# Fitting a Minibinder to a Plant Cullin

The starting design is a 63-residue minibinder whose three helices lie against a largely helical face of its target, a cullin N-terminal domain-containing protein from green plants.

Target sequence: MTTHERKTVDLEEGWAFMQKGITKLKNILEGKPEPQFSSEDYMMLYTTIYNMCTQKPPHDYSQQLYDKYRESFEEYISSMVLPSLREKHDEFMLRELVKRWSNHKVMVRWLSRFFHYLDRYFISRRSLLALREVGLSCFRDLVRNQRESKKCSHFLART

Starting binder: MLDQLTPEQREQFLKLVEHVQRQQRAAAAAAGGDDDDDDAIGRLTVEEIFEIYLMYLRFFKNR

Predicted structure:
């Protein structure tokens, strides 16, 4: 039907679209054949997050998307990174750890860009960690202490 | 920083740094040499490589 009003994006539907982009990114990091992200790809992913964060209450999903951003790193690290480290020893493990940290920075770079609206408008008003800091801390926390169900921000404050 | 390491560990660390920097130079050349995209190519500083090396020593010894 004809309508001029913006439809409410359901969290599950919007997240399913985001998951396609995140899966593509994971495939790229794992060295699988994938096209690179185009400017259009980036804009569609960013706009999906933006739309879900700017809907009228109770359909502002900013908090849920902030949580899902962190959970995406935790899931990838637990399912792919930690197993790859456990199966290696000595020098091979060292090289794998460096590779995994480097790839993690790439993942943080891309995901934080997709979710960038949160940095500008949600995080600053709530004294939350910026998306880059959330992403980077997830790796250190999970690598150091993978047996505990603690939030990534827990291990912080070492200087 | 390097004085925390045994001579063998220092040699291993310095070889690691050289290996990583060579890979990063190749990756930057392929990307057109834009230094503003360090996070986009996953560039690591020497300090980050050292942190990773210490993590390796601790993780390896802890299981």
């Amino acid at each position: 039907m004809t309508t001029h009003e913006r439809k409410t994006v359901d969290l599950e539907e919007g997240w399913a679209f985001m998951q396609k982009g995140i899966t593509k990114l994971k495939n790229i990091l794992e060295g699988k054949p994938e096209p690179q992200f185009s400017s259009e790809d980036y804009m569609m992913l960013y706009t999906t997050i933006y739309n879900m964060c700017t809907q009228k209450p109770p359909h502002d999903y900013s908090q849920q998307l902030y949580d899902k951003y962190r959970e995406s790193f935790e899931e990838y690290i637990s399912s792919m990174v930690l197993p790859s480290l456990r199966e290696k020893h000595d020098e091979f493990m060292l090289r794998e750890l460096v590779k995994r940290w480097s790839n993690h920075k790439v993942m943080v770079r891309w995901l934080s860009r997709f979710f960038h609206y949160l940095d500008r408008y949600f995080i600053s008003r709530r004294s939350l960690l910026a998306l880059r800091e959330v992403g980077l801390s997830c790796f250190r926390d999970l690598v150091r202490n993978q047996r505990e169900s603690k939030k990534c921000s827990h291990f912080l404050a070492r200087t | 920083m390097l004085d925390q390491l045994t001579p063998e560990q220092r040699e291993q660390f310095l070889k690691l740094v050289e290996h990583v920097q060579r890979q990063q130079r190749a990756a930057a050349a392929a990307a057109g040499g834009d230094d503003d995209d360090d996070d986009a190519i996953g560039r690591l500083t020497v300090e980050e490589i050292f942190e990773i090396y210490l993590m390796y020593l601790r993780f390896f010894k802890n299981r």

The binder's first and third helices cover a hydrophobic patch formed by target Leu94, Leu97, Val98 and Trp101. Its acidic second helix and the following loop run past target Ser102, Lys105 and Arg109, while the far end of the third helix extends toward target Val143 and Arg144. Every structure and outcome here comes from computer prediction, with nothing measured at the bench. Each candidate is built on the current lead, the best design so far, and compared with it.

## The third helix and the tail

What happens when Y53R puts an arginine in the binder's third helix? The candidate ranks far worse than the starting design. Tyr53 rests against target Leu94, and with arginine there the binder cannot be placed reliably. A likely reason is that a charged, flexible chain covers a leucine less well than an aromatic ring does.

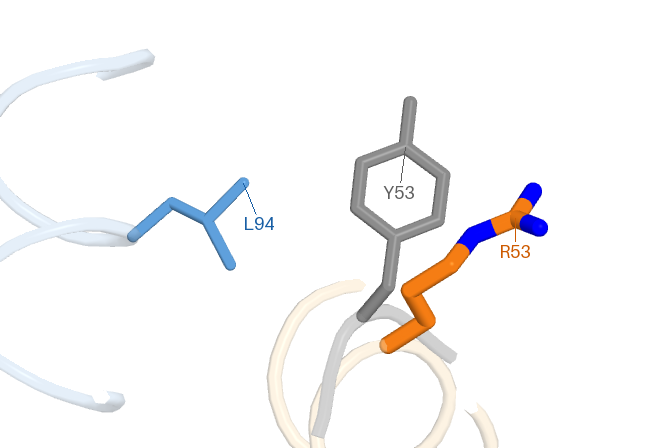
Y53R beside target Leu94, with the old side chain in gray, the new one in orange and target residues in blue. Only one of the repeated predictions is pictured each time, with dashes for its possible hydrogen bonds; the description keeps to bonds found in a majority of the models.

How does the design respond to A40L/E48R/I52T? It becomes a much poorer predicted binder, with no dependable position on the target. In the current lead, Ala40 only grazes target Val106 and Arg109, Glu48 forms a salt bridge with target Lys105, and Ile52 nestles against target Leu97, Val98 and Trp101. Reversing the charge beside a lysine could hurt, as could putting a small polar residue on a hydrophobic patch, but the three effects cannot be separated.

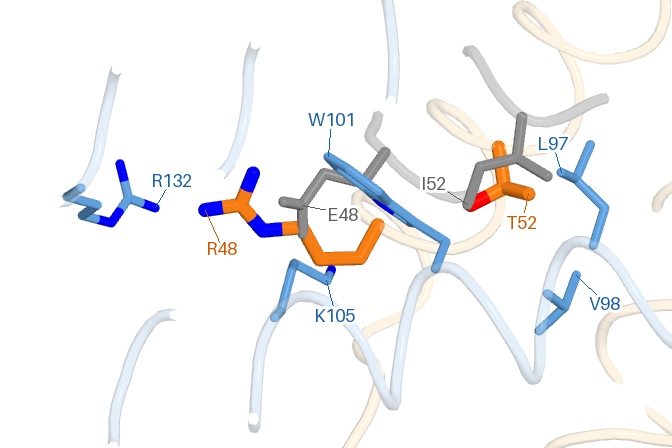
I52T and E48R, with target Leu97, Val98, Trp101, Lys105 and Arg132.

What about F60M, which trades a ring for a flexible chain? The ranking hardly moves. Phe60 has no steady partner at this stage, and methionine only brushes target Asp90 and Met93. Binder Phe59 picks up a contact with target Gln146, without evident benefit, and the mutation is not kept.

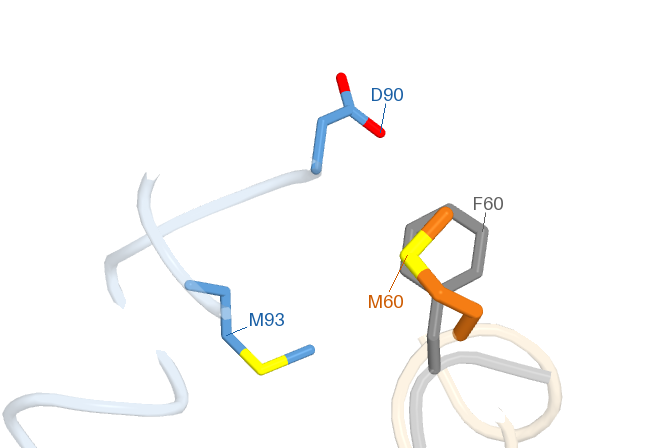
F60M near target Asp90 and Met93.

Does removing the tail's positive side chain with R63Q matter? This candidate ranks about level with the starting design, which remains the current lead. Arg63 holds no lasting contact, and glutamine just reaches target Gln146, so there seems to be little to lose or gain.

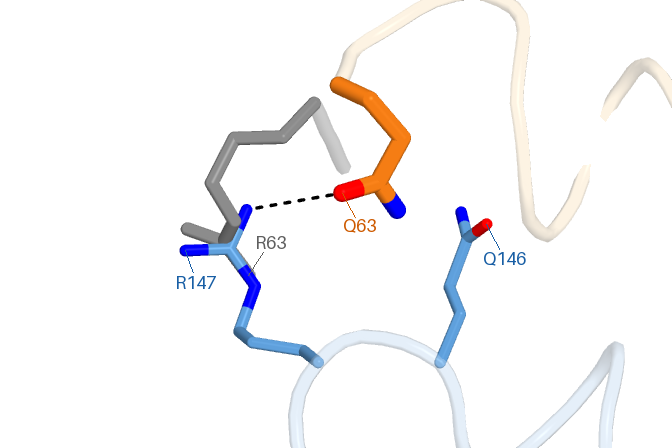
R63Q near target Gln146 and Arg147.

What comes of I52L, which swaps one isomer for another? It ranks better and becomes the current lead. Ile52 touches target Leu97, Val98 and Trp101, while leucine here sits against Val98 and Trp101. Around it, binder Glu48 gains a hydrogen bond to target Trp101, binder Leu44 reaches target Val98, and binder Ile41 replaces Asp39 in leaning on target Arg109. Leucine branches farther from the backbone than isoleucine and generally suits helices better, so it may let its neighbors settle more closely against the target.

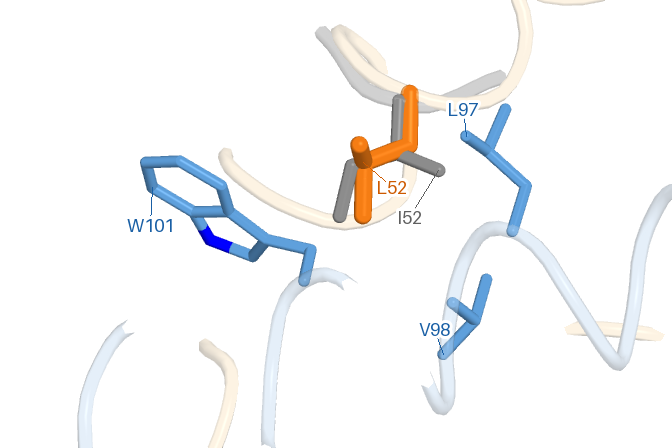
I52L facing target Leu97, Val98 and Trp101.

## The second helix, the loop and the surroundings of target Lys105

With Leu52 in place, what does D38L do in the acidic second helix? The prediction is essentially unchanged, and aspartate stays. Asp38 lies against target Val106 and Trp110 and hydrogen-bonds to the tryptophan. Leucine keeps both neighbors but gives up the bond, while binder Leu44 trades its contact with target Val98 for one with Lys105. Extra hydrophobic surface may roughly repay the lost bond.

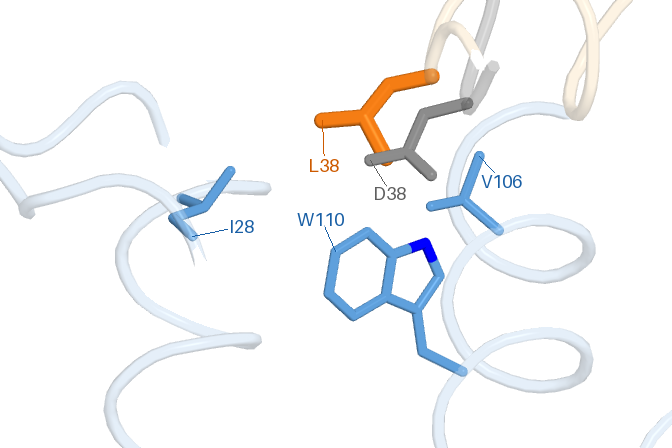
D38L with target Ile28, Val106 and Trp110.

How does R43A/L44F/M55K fare, spanning the loop and third helix? It ranks far lower, and no trustworthy complex emerges. In the current lead, the backbone of Arg43 hydrogen-bonds to target Lys105, Leu44 fits among target Val98, Trp101 and Ser102, and Met55 touches target Val143. A ring could crowd the loop, and a lysine could be a poor neighbor for valine, though this candidate cannot tell us which mutation matters.

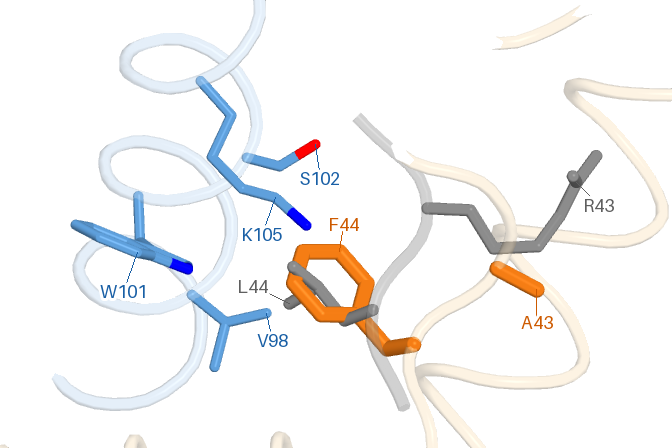
L44F and R43A laid onto the earlier design's pose, with target Val98, Trp101, Ser102 and Lys105.

And if the only mutation is L44W? That is computed to be strongly unfavorable, again leaving the binder without a reliable placement. Tryptophan's rigid double ring is probably too large for the space leucine occupies among target Val98, Trp101 and Ser102.

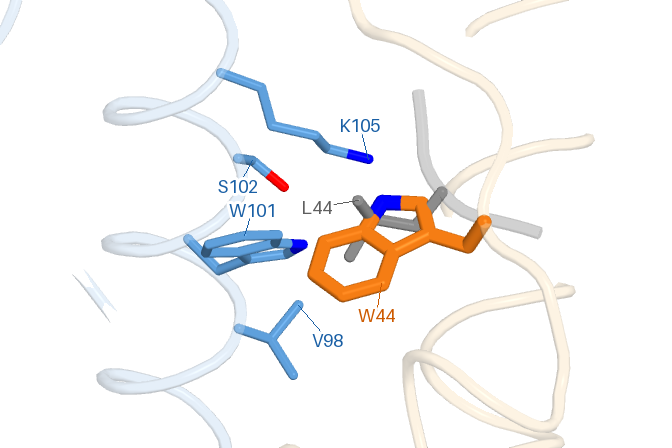
L44W among target Val98, Trp101, Ser102 and Lys105.

What if E48D keeps the negative charge but shortens the side chain? The candidate ranks worse. Glu48 engages both target Lys105 and Trp101, whereas aspartate retains the salt bridge and loses the hydrogen bond to the tryptophan. Binder Ile41 also lets go of target Arg109, and binder Leu44 of target Val98. New salt bridges, from binder Asp37 to target Arg109 and from binder Asp39 to target Lys105 and Arg132, do not make up the difference. Reach appears to matter here along with charge.

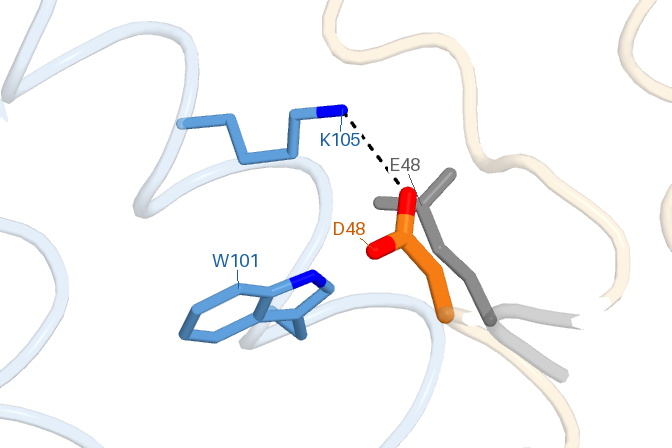
E48D beside target Trp101 and Lys105.

Where does E48I/F59Y/R63L land? It ranks much lower than the current lead. Ile48 merely skims target Trp101 and Lys105, with neither of glutamate's polar bonds, and the same Ile41 and Leu44 contacts disappear. Binder Phe59 touches target Arg144, and tyrosine extends that to Val143 and Arg147. Leu63 loses the tail's faint contact with target Gln146. Losing Glu48 is the likeliest cause, although the mutations come as a group and all are dropped.

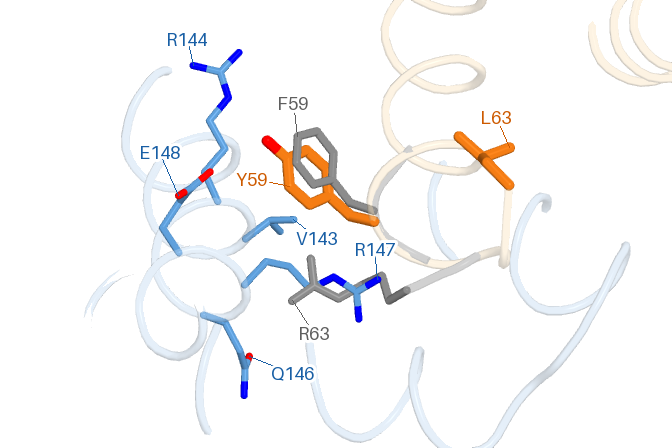
F59Y and R63L near target Val143, Arg144, Gln146, Arg147 and Glu148.

## The first helix and the rim

Over on the first helix, what is the effect of H19Y? The result is a better predicted binder, so Tyr19 joins Leu52 in the current lead. Histidine and tyrosine both lie against target Arg95, and binder Met55 gains a contact with target Arg140. The larger ring may cover the arginine more fully, but the contacts alone do not clearly explain the gain.

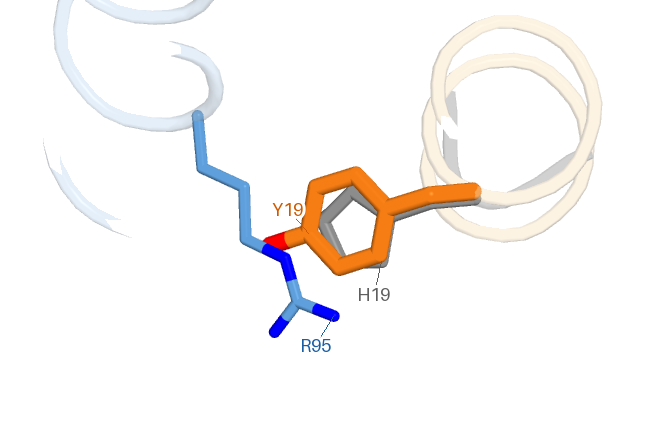
H19Y beside target Arg95.

What do three conservative mutations, K15R/D37E/F59Y, add up to? Together they rank higher, and all are carried forward. Neither Lys15 nor Asp37 has a steady partner just before the change. Now Arg15 forms a salt bridge with target Glu91, and Glu37 pairs with target Arg109 and Arg113. Tyr59 keeps phenylalanine's contacts with target Arg144 and Arg147 and adds Val143, though a backbone hydrogen bond to target Gln146 goes. Binder Ile41 also settles against target Lys105 and bonds to it through its backbone. Longer charged side chains plausibly reach their partners more easily, but no single mutation can claim the credit.

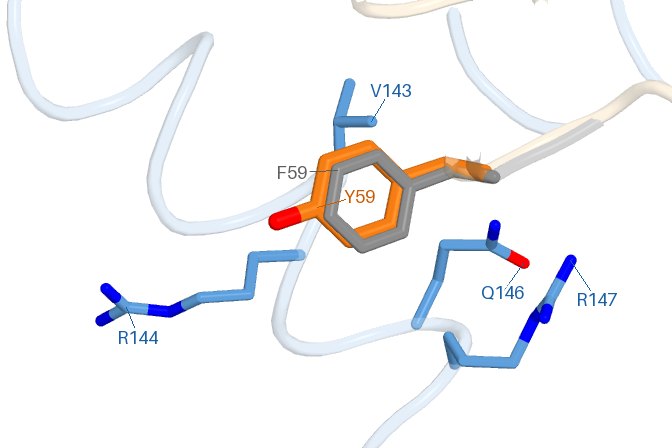
F59Y with target Val143, Arg144, Gln146 and Arg147.

## Across the interface, from loop to tail

Starting from this new lead, how does R15Y/G42L/L44T compare? It is a far poorer predicted binder. Tyr15 exchanges the salt bridge for hydrogen bonds to target Glu91 and Arg95, and rests against the glutamate. Gly42's backbone bond to target Ser102 gives way to one from Leu42 to target Lys105, with the leucine lying along Lys105, Val106 and Arg109. Thr44 hydrogen-bonds to that lysine too, abandoning leucine's seat on target Val98 and Ser102. Binder Asp38 loses its hold on target Val106 and Trp110, and binder Ile41 no longer nestles against Lys105. The pattern suggests that the second helix and loop shift into a worse fit, despite their new contacts.

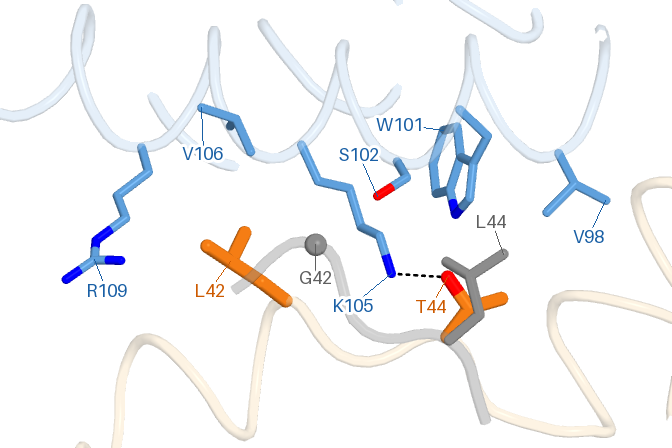
G42L and L44T with target Val98, Trp101, Ser102, Lys105, Val106 and Arg109.

How does R63Q behave in this changed setting? Once more the ranking stays about the same, and arginine is retained. Arg63 now hydrogen-bonds to the backbone of target Arg86, while glutamine only lightly meets target Gln146 and Arg147. That bond from the end of the chain apparently contributes little.

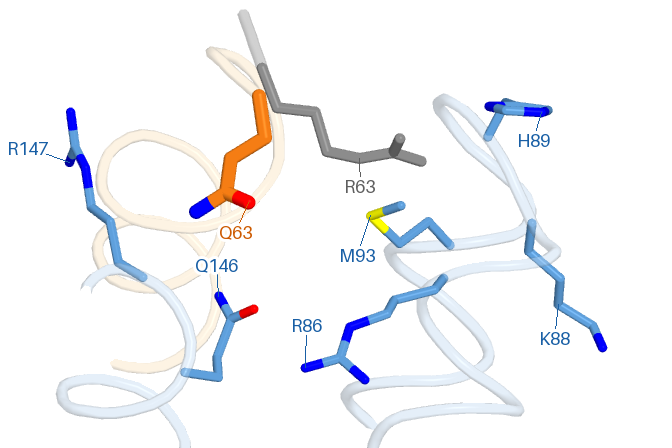
R63Q with target Arg86, Lys88, His89, Met93, Gln146 and Arg147.

What does L44F do on its own? It ranks far worse. Phenylalanine keeps leucine's contacts with target Val98 and Ser102 and even adds Trp101, but binder Ile41 loses its backbone bond to target Lys105 and its contacts with Lys105 and Arg109. The ring seems to fit only by displacing the neighboring helix. This agrees with the tryptophan result and suggests that L44F contributes to the fall of R43A/L44F/M55K.

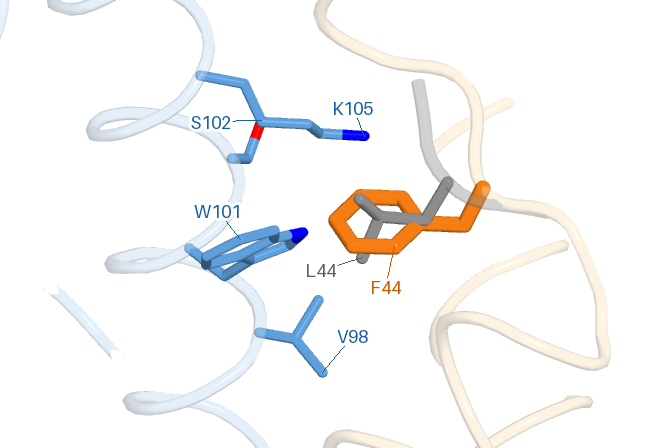
L44F among target Val98, Trp101, Ser102 and Lys105.

What follows when E37T/D38F/R58W replaces three charged residues with neutral ones? The combination is computed to be highly unfavorable. Thr37 loses the salt bridges to target Arg109 and Arg113. Phe38 spreads over target Leu25, Ile28, Val106 and Trp110, but lacks aspartate's hydrogen bond. Trp58 finds no stable partner where arginine grazes target Arg147, and binder Ile41 comes away from target Lys105. Since leucine at position 38 is tolerated in an earlier lead, the loss of Glu37 or the bulk of Phe38 is a likelier cause than losing Asp38's charge, though neither is tested alone.

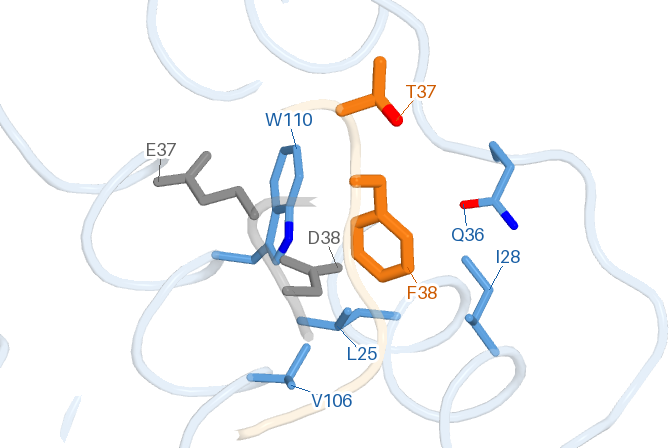
D38F and E37T, with the old binder laid onto the new pose, near target Leu25, Ile28, Gln36, Val106 and Trp110.

And how does E48I fare by itself? It ranks far lower, and the binder has no convincing placement. Isoleucine can form neither the hydrogen bond to target Trp101 nor the salt bridge to target Lys105. The milder decline with aspartate, which keeps the salt bridge, suggests that both bonds count. E48I could also be enough to explain the result for E48I/F59Y/R63L.

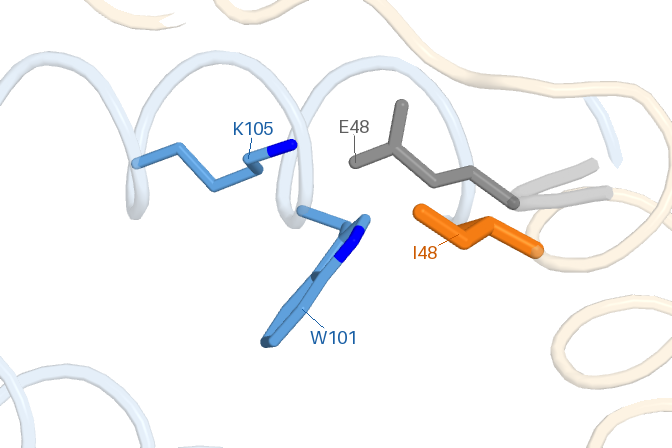
E48I beside target Trp101 and Lys105.

## The interface as a whole

The best design overall carries K15R/H19Y/D37E/I52L/F59Y. It ranks far better than the start, and its interface is predicted with confidence.

Final binder: MLDQLTPEQREQFLRLVEYVQRQQRAAAAAAGGDDDEDDAIGRLTVEEIFELYLMYLRYFKNR

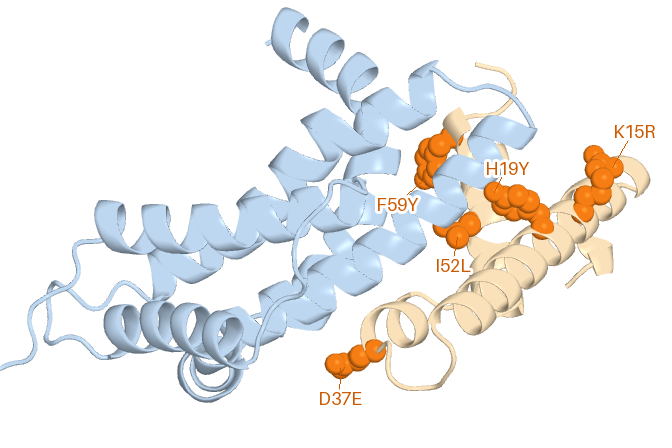
The whole final complex, with the target in pale blue, the binder in pale orange and the side chains that differ from the start as orange spheres.

The predictions favor a closely fitted hydrophobic center. Binder Leu16, Val20, Leu44, Leu52, Tyr53 and Tyr56 cover the target helix from Met93 to Ser102, with leucine preferred over isoleucine at position 52. Alongside, target Lys105 is held by the backbones of binder Ile41 and Arg43 and by Glu48, which is long enough to bond to target Trp101 as well.

At the rim, they favor long, complementary charges and aromatic rings beside arginines. Binder Tyr19 lies on target Arg95. Supported only as a group are binder Arg15 facing target Glu91, Glu37 facing target Arg109 and Arg113, and Tyr59 against target Val143, Arg144 and Arg147. Binder positions 38, 60 and 63 tolerate the single mutations tried.

The predictions argue against large rings at binder position 44, a shorter or nonpolar residue at 48, and arginine at 53. They also caution against adding contacts at the cost of those around target Lys105, where a snug leucine at binder position 44 and a full-length glutamate at 48 rank best.